# Mutating a nanobody against a Pseudomonas CUB domain-containing protein

The target is a CUB domain-containing protein from Pseudomonas.

Target sequence: MKSPNAFFEAPFLHNTQSPYIMTYDEFLGGKLRCSVVARYPNKIGETLTFYLIADTPYPSLDIIEIYSEQELWGTNVDRTRFSELEGKQVHAFFVVTRDSTFVGFSAMLRFEILAQ

Starting nanobody, numbered sequentially along the chain: EVQLQASGGGLVQPGGSLRLSCAASGITFRRYRMSWYRQAPGKQREVVATINVRGVTAYQDSVEGRFTISRDMAKNTVYLQMNSLKPEDTAVYFCNAVDAHVVDGDYWGQGTQVTVSS

The two are predicted to dock like this:
Amino acid sequence: MKSPNAFFEAPFLHNTQSPYIMTYDEFLGGKLRCSVVARYPNKIGETLTFYLIADTPYPSLDIIEIYSEQELWGTNVDRTRFSELEGKQVHAFFVVTRDSTFVGFSAMLRFEILAQ
Amino acid sequence: EVQLQASGGGLVQPGGSLRLSCAASGITFRRYRMSWYRQAPGKQREVVATINVRGVTAYQDSVEGRFTISRDMAKNTVYLQMNSLKPEDTAVYFCNAVDAHVVDGDYWGQGTQVTVSS
């Protein structure tokens, strides 16, 4: 797919030893972060949709409304929410929309969540 | 604005029990994932138990069946009941709060020392 209106950096793992591996224990407190750099004004009211694609029956996702001027956003990717991702290769990215209008999307992070 | 105060640590013999508490001000626990972490000397901080906004819990394998995380919404306090303690559980224990849809960074309490020795 060619570049859309905006292209964001890939999301990244928070508080993990490796940028590409979340260990079994780390999954208890797992978090995926992203930067929505203030390259354009008026971000409040936009929606971030995080996609977590793995070998599971259905895609895992989380939807977040931007409610402040902060640059860093995130979603909790932990065993209490996403236990189906344990032991999986996960491809993560996010899409930004405003009033159902496409704004942009991110590069993909590929990482693994280790099983015990 | 947000403050977390962990307490309840101490010295205990192997097989003993302790109950850690983490009282919060400046937030309502309803919208936060709460976790207990621990850090032994010379080791990286590790998460041992988590309770999410819907009350679902999960545990590190080494503590499952021995530790129970819970919370009291009226007291704005999260607990870690620690039973059948082992020397390997010796560490400084920290509570952690993370907004369910955050942005803002993690909030951390001061640690409380747990020492399990004969």

Every structure and binding outcome here is a computed prediction, untested by experiment.

## Step 1: Arg33Glu+Val102Asn

Q: Does Arg33Glu+Val102Asn sacrifice predicted binding strength?

A: Yes, a great deal, so the starting design remains the incumbent. In CDR1, binder Arg33 hydrogen-bonds to the backbone of target Gly29 and Gly30, lies against Asn76 and forms a salt bridge with Asp78. Binder Val102, in CDR3, only grazes target Lys31, Trp73 and Gly74. The variant has no reliable modelled pose. Glutamate probably repels target Asp78, but we cannot separate the two mutations.

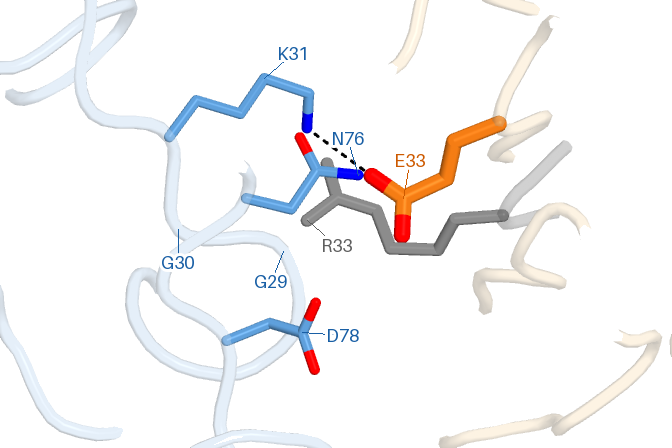
Arg33Glu near target Gly29, Gly30, Asn76 and Asp78, with the old side chain gray, the new one orange and target residues blue. Only one of the repeated predictions is pictured each time, with dashes for its possible hydrogen bonds; the discussion ignores those that don't recur across predictions.

## Step 2: Arg33Gln+Ala58Val

Q: In predicted binding, is Arg33Gln+Ala58Val an improvement or a regression from the incumbent?

A: A large regression, and the complex cannot be modelled with confidence. Glutamine can donate hydrogen bonds but has no charge to pair with target Asp78. In CDR2, binder Ala58 rests against target Arg79, where valine would need more room. Either change could be responsible, and neither is kept.

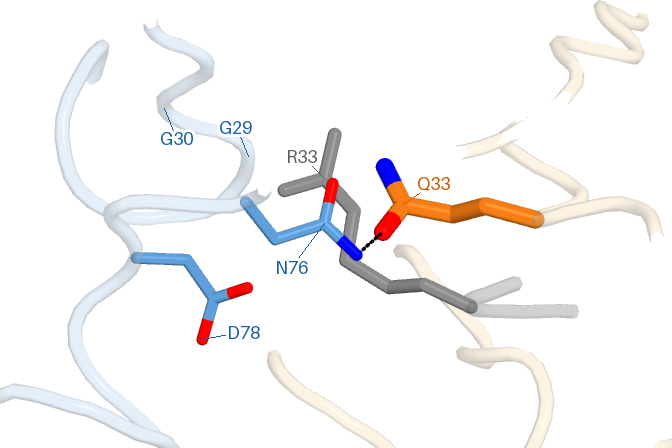
Arg33Gln beside target Gly29, Gly30, Asn76 and Asp78.

## Step 3: Asp99Ser+Val103Asp

Q: Suppose we are deciding whether to order Asp99Ser+Val103Asp. Is it expected to bind better or worse than the incumbent?

A: Far worse, so we leave it. Both positions are in CDR3: binder Asp99 just brushes target Tyr67 and Asn76, while binder Val103 sits against target Leu72. No dependable pose emerges afterwards. A carboxylate is a poor partner for leucine, which may account for some of the loss.

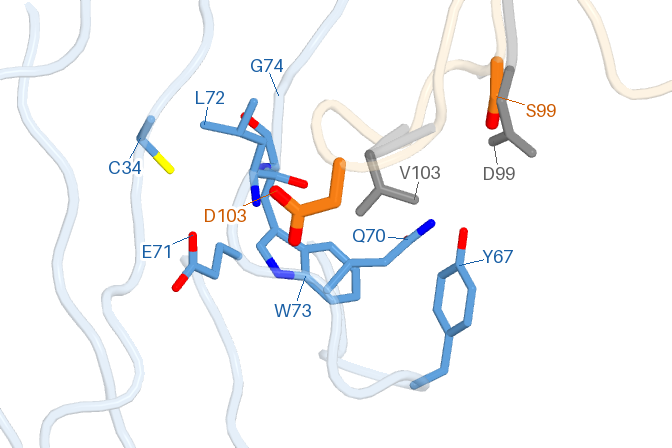
Asp99Ser+Val103Asp overlaid on the earlier pose, near target Tyr67, Gln70, Leu72 and Trp73.

## Step 4: Asp99Ser+Val103Ile

Q: Does Asp99Ser+Val103Ile give up computed binding strength?

A: Yes, heavily, and the incumbent stands. Isoleucine keeps a hydrophobic side chain for target Leu72, yet this variant also lacks a trustworthy pose. Perhaps Asp99Ser, shared with the previous step, disturbs the shape of CDR3, or perhaps binder position 103 fits valine too closely to accept either replacement. Neither mutation is tested alone.

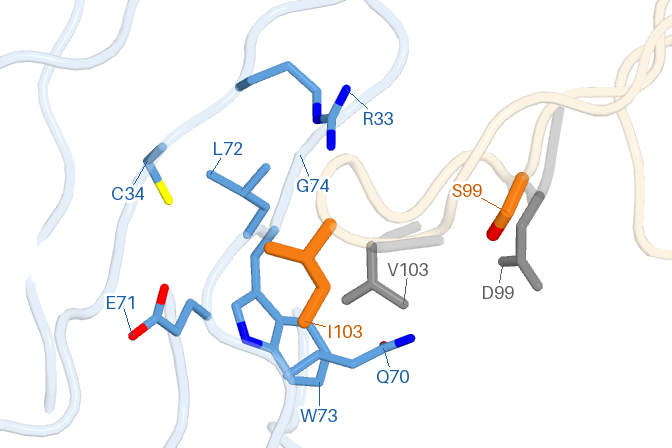
Asp99Ser+Val103Ile overlaid on the earlier pose, near target Gln70, Glu71, Leu72 and Trp73.

## Step 5: Arg33Tyr+Tyr59Phe

Q: Is Arg33Tyr+Tyr59Phe an improvement or a regression in modelled binding?

A: A severe regression, with no convincing placement on the target, and both mutations are dropped. Tyrosine cannot reproduce arginine's salt bridge to target Asp78. Binder Tyr59, in CDR2, only skims target Leu28 and Arg79 and loses just a hydroxyl, so the missing arginine is the likelier cause.

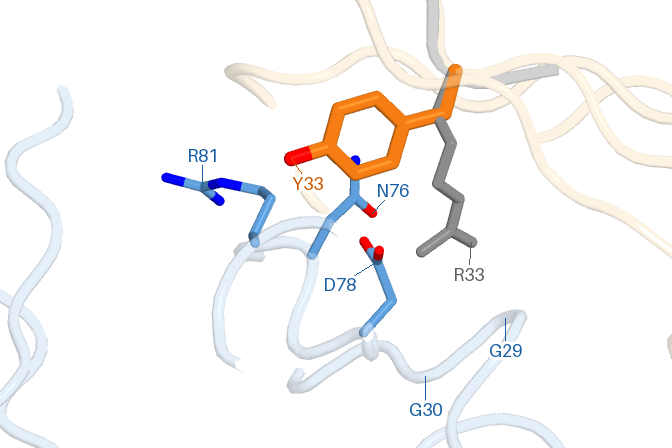
Arg33Tyr overlaid on the earlier pose, among target Gly29, Gly30, Asp78 and Arg81.

## Step 6: Thr50Tyr+Tyr59Lys

Q: If we order Thr50Tyr+Tyr59Lys, should we expect better or worse binding?

A: Much worse by prediction, so the incumbent stays. In CDR2, binder Thr50 hydrogen-bonds to the backbone of target Leu28 and nestles against target Thr80. The variant's pose is too uncertain to read. Tyrosine may be too long to make that bond, and lysine at binder position 59 would bring positive charge near target Arg79.

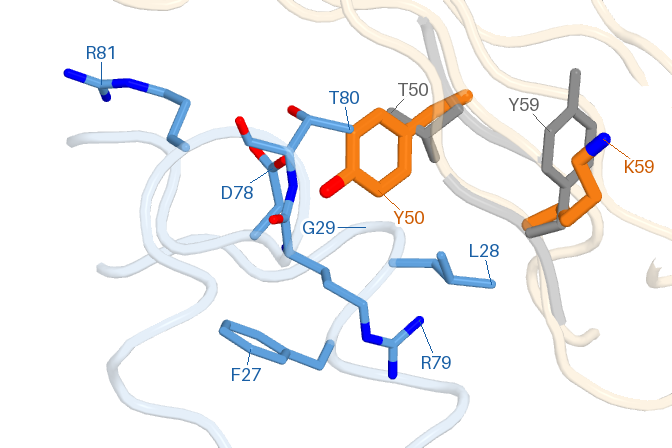
Thr50Tyr+Tyr59Lys overlaid on the earlier pose, near target Leu28, Arg79 and Thr80.

## Step 7: Val98Asp

Q: Does Val98Asp sacrifice predicted binding strength?

A: No, predicted strength improves, and this variant becomes the incumbent. Binder Val98, in CDR3, lies against target Lys31 without answering its charge. Aspartate keeps that contact and adds a salt bridge, while binder Asp106 loses its own bridge to the same lysine. The lysine thus changes partners, and the gain suggests that position 98 is the better place from which to pair with it.

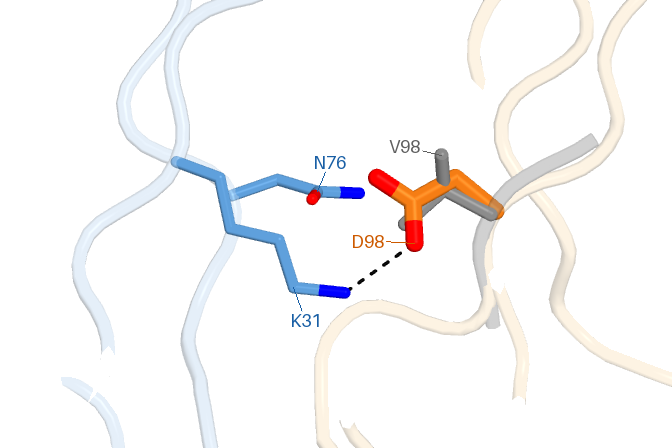
Val98Asp with target Lys31 and Asn76.

## Step 8: Val56Pro

Q: In computed binding, is Val56Pro an improvement or a regression from the incumbent?

A: A regression, so valine stays. Binder Val56, in CDR2, packs against target Thr80, whereas proline hardly reaches it. The lost packing is a plausible cause, and proline's constrained backbone may also suit this loop poorly.

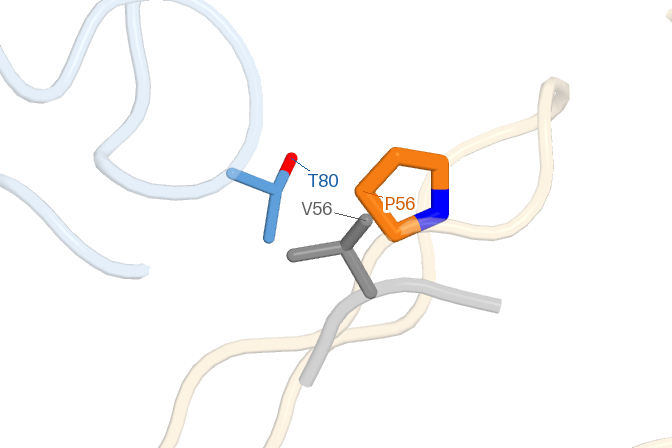
Val56Pro beside target Thr80.

## Step 9: Val102Ile

Q: We are weighing an order for Val102Ile. Is it predicted to bind better or worse?

A: Neither; it is about the same, and the incumbent is retained. Binder Val102 now rests against target Tyr67 and Trp73. Isoleucine keeps target Tyr67 and trades Trp73 for Gln70, so the extra carbon seems to shift the packing without adding to it.

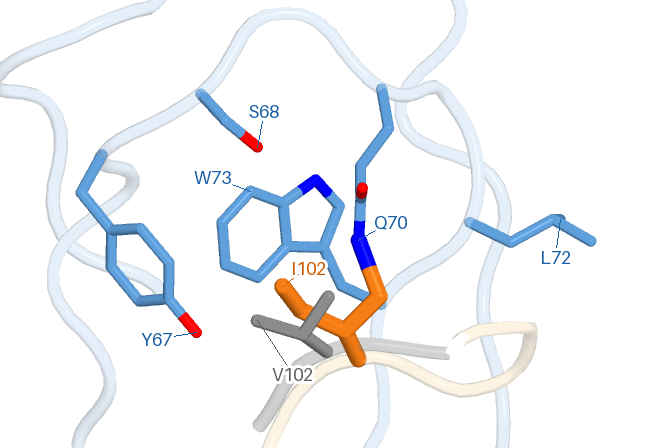
Val102Ile among target Tyr67, Gln70 and Trp73.

## Step 10: Arg33Ala+Val102Ile

Q: Does Arg33Ala+Val102Ile cost modelled binding strength?

A: Yes, a large amount, and it is set aside with no credible pose. Alanine can supply neither the hydrogen bonds to target Gly29 and Gly30 nor the bridge to Asp78. Since Val102Ile alone makes little difference, we can reasonably attribute the loss to removing binder Arg33.

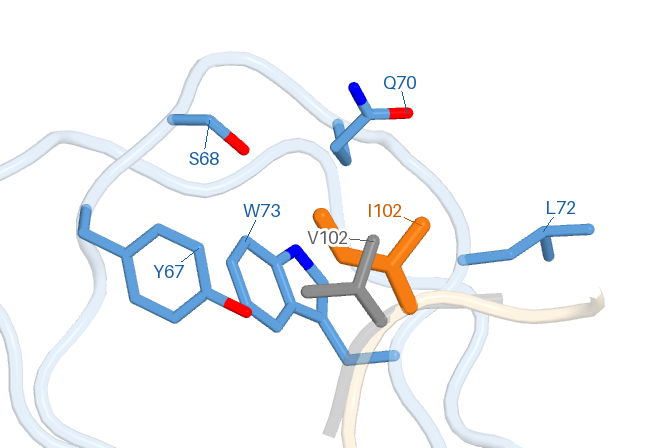
The Val102Ile mutation of this pair, with target Tyr67, Gln70 and Trp73.

## Step 11: Arg33Leu+Val102Ile

Q: Is Arg33Leu+Val102Ile a predicted improvement or regression in binding?

A: A steep regression, again without a reliable pose, and the incumbent holds. Leucine offers more bulk than alanine at binder position 33, but no charge or hydrogen-bond donor. Hydrophobic bulk apparently cannot satisfy the target's glycine backbone and Asp78.

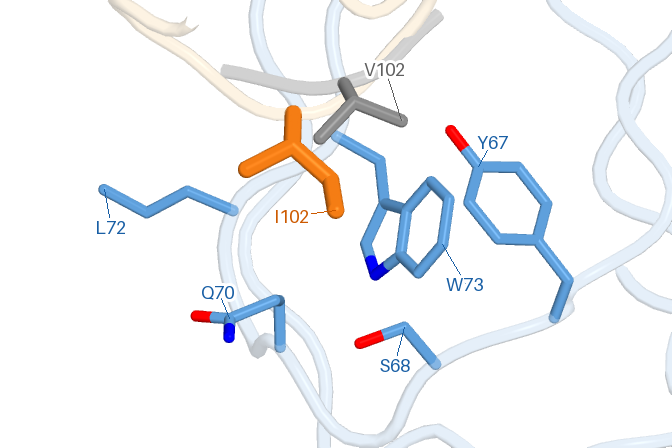
Val102Ile in this variant, near target Tyr67, Leu72 and Trp73.

## Step 12: Thr57Ala+Asp99His

Q: Before ordering Thr57Ala+Asp99His, do we expect it to bind better or worse than the incumbent?

A: Better; predicted binding improves, and both mutations are carried forward. Binder position 57, in CDR2, only grazes target Thr80 as either threonine or alanine. Binder position 99 by now makes a backbone hydrogen bond to target Lys31, and histidine preserves it. These unchanged contacts do not explain the gain, and neither mutation can take the credit alone.

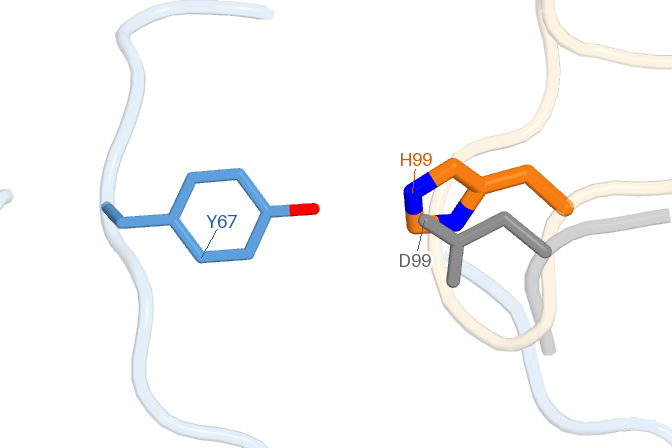
Asp99His beside target Tyr67.

## Step 13: Arg33Gln

Q: Does Arg33Gln on its own sacrifice predicted binding strength?

A: Yes, severely, so arginine stays. In the incumbent, binder Arg33 still bonds to target Gly29, Gly30 and Asp78; with glutamine, the binder cannot be placed with confidence. This isolates what step 2 could not. Polarity alone appears insufficient, and arginine's charge, reach and several donors probably work together.

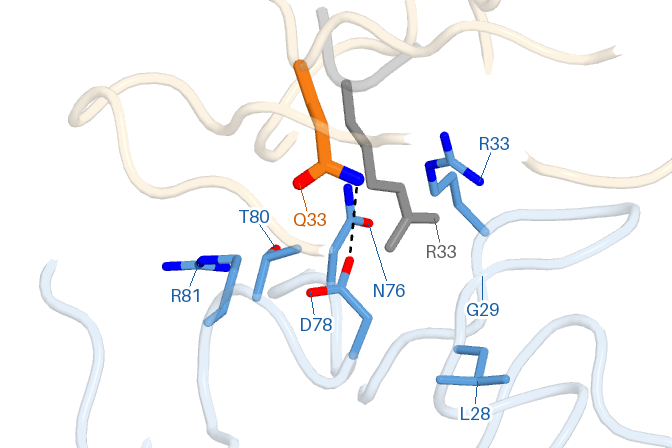
Arg33Gln among target Gly29, Asn76, Asp78 and Arg81.

## Step 14: Ala100Glu

Q: In modelled binding, is Ala100Glu an improvement or a regression?

A: An improvement, and it joins the incumbent. Like alanine, glutamate at this CDR3 position only brushes target Lys31, Gly74, Thr75 and Asn76. The changes appear elsewhere: binder His99 gains a hydrogen bond to target Tyr67, and binder Val103 gains a backbone-to-backbone bond with target Leu72. Binder Arg54 also comes near target Arg81, a potentially repulsive pairing. Glutamate may act indirectly, settling CDR3 well enough to outweigh that cost.

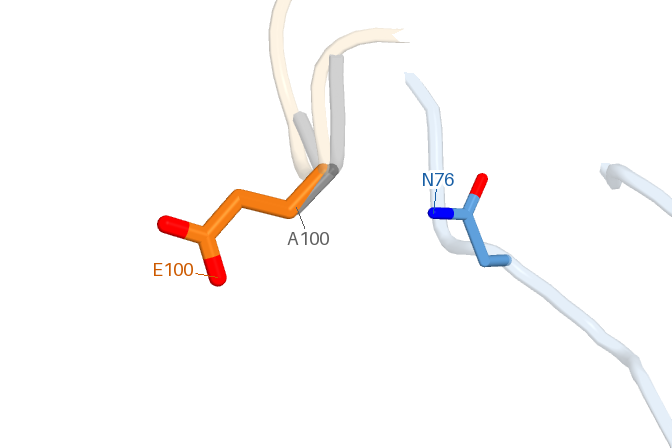
Ala100Glu beside target Asn76.

## Step 15: Arg33Tyr

Q: Say we are considering an order for Arg33Tyr alone. Is its predicted binding better or worse than the incumbent's?

A: Far worse, and it is not kept. Tyrosine lies against target Asn76, Asp78 and Arg81, but the salt bridge and the hydrogen bonds to target Gly29 and Gly30 are gone. Binder Asp98 also loses its packing with target Lys31, and binder Val103 its backbone bond with target Leu72. Aromatic packing seems a poor substitute for arginine's polar bonds.

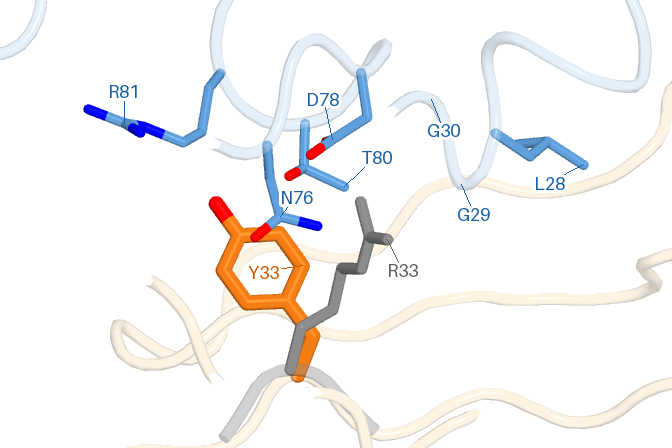
Arg33Tyr with target Gly29, Gly30, Asn76, Asp78 and Arg81.

## Step 16: Thr50Leu

Q: Does Thr50Leu give up computed binding strength?

A: Yes, a great deal, so threonine stays. Leucine touches target Leu28 and Thr80 but cannot make threonine's hydrogen bond to the Leu28 backbone. Binder Val103 also loses contact with target Trp73, and although binder Glu46 no longer sits close to the like-charged target Asp25, that does not compensate. Together with step 6, this suggests that the site needs a small hydrogen-bonding side chain.

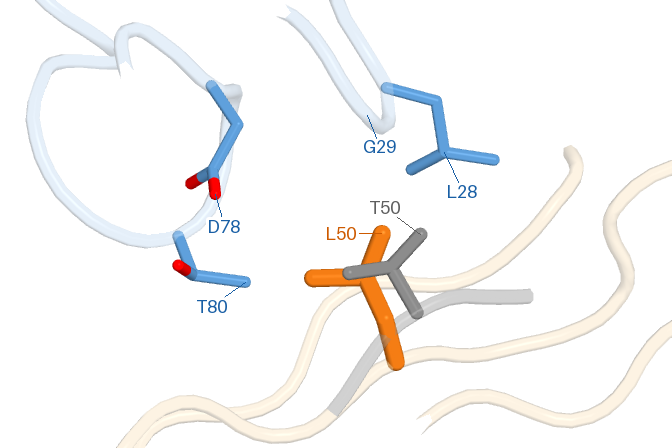
Thr50Leu near target Leu28, Gly29, Asp78 and Thr80.

## The resulting design

The best design is Thr57Ala+Val98Asp+Asp99His+Ala100Glu. It is predicted to bind far better than the starting nanobody, with a confidently modelled interface.

Final sequence: EVQLQASGGGLVQPGGSLRLSCAASGITFRRYRMSWYRQAPGKQREVVATINVRGVAAYQDSVEGRFTISRDMAKNTVYLQMNSLKPEDTAVYFCNADHEHVVDGDYWGQGTQVTVSS

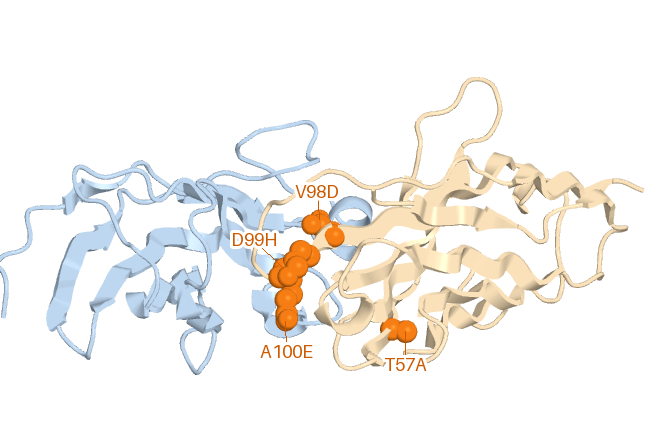
The whole complex, with the target pale blue, the binder pale orange and the side chains that differ from the start as orange spheres.

## What the target wants from a binder

Above all, the predictions favor arginine at binder position 33, joining the backbone of target Gly29 and Gly30 to Asp78. Every variant with an acidic, neutral polar, aliphatic or aromatic replacement fares far worse. They also favor the small, polar threonine at binder position 50 for the target Leu28 backbone, and valine at binder position 56 against target Thr80.

In CDR3, they favor aspartate at position 98 to pair with target Lys31. Binder Glu100 seems to help indirectly, while His99 is supported only together with Ala57. The binder's valines at 102 and 103 cover target Tyr67, Leu72 and Trp73, and isoleucine serves about equally at 102.

The predictions argue against replacing binder Arg33, enlarging Thr50, putting proline at 56, or combining Asp99Ser with aspartate or isoleucine at 103. Where the binder makes a specific polar bond to this target, they favor keeping it over trading it for more packing.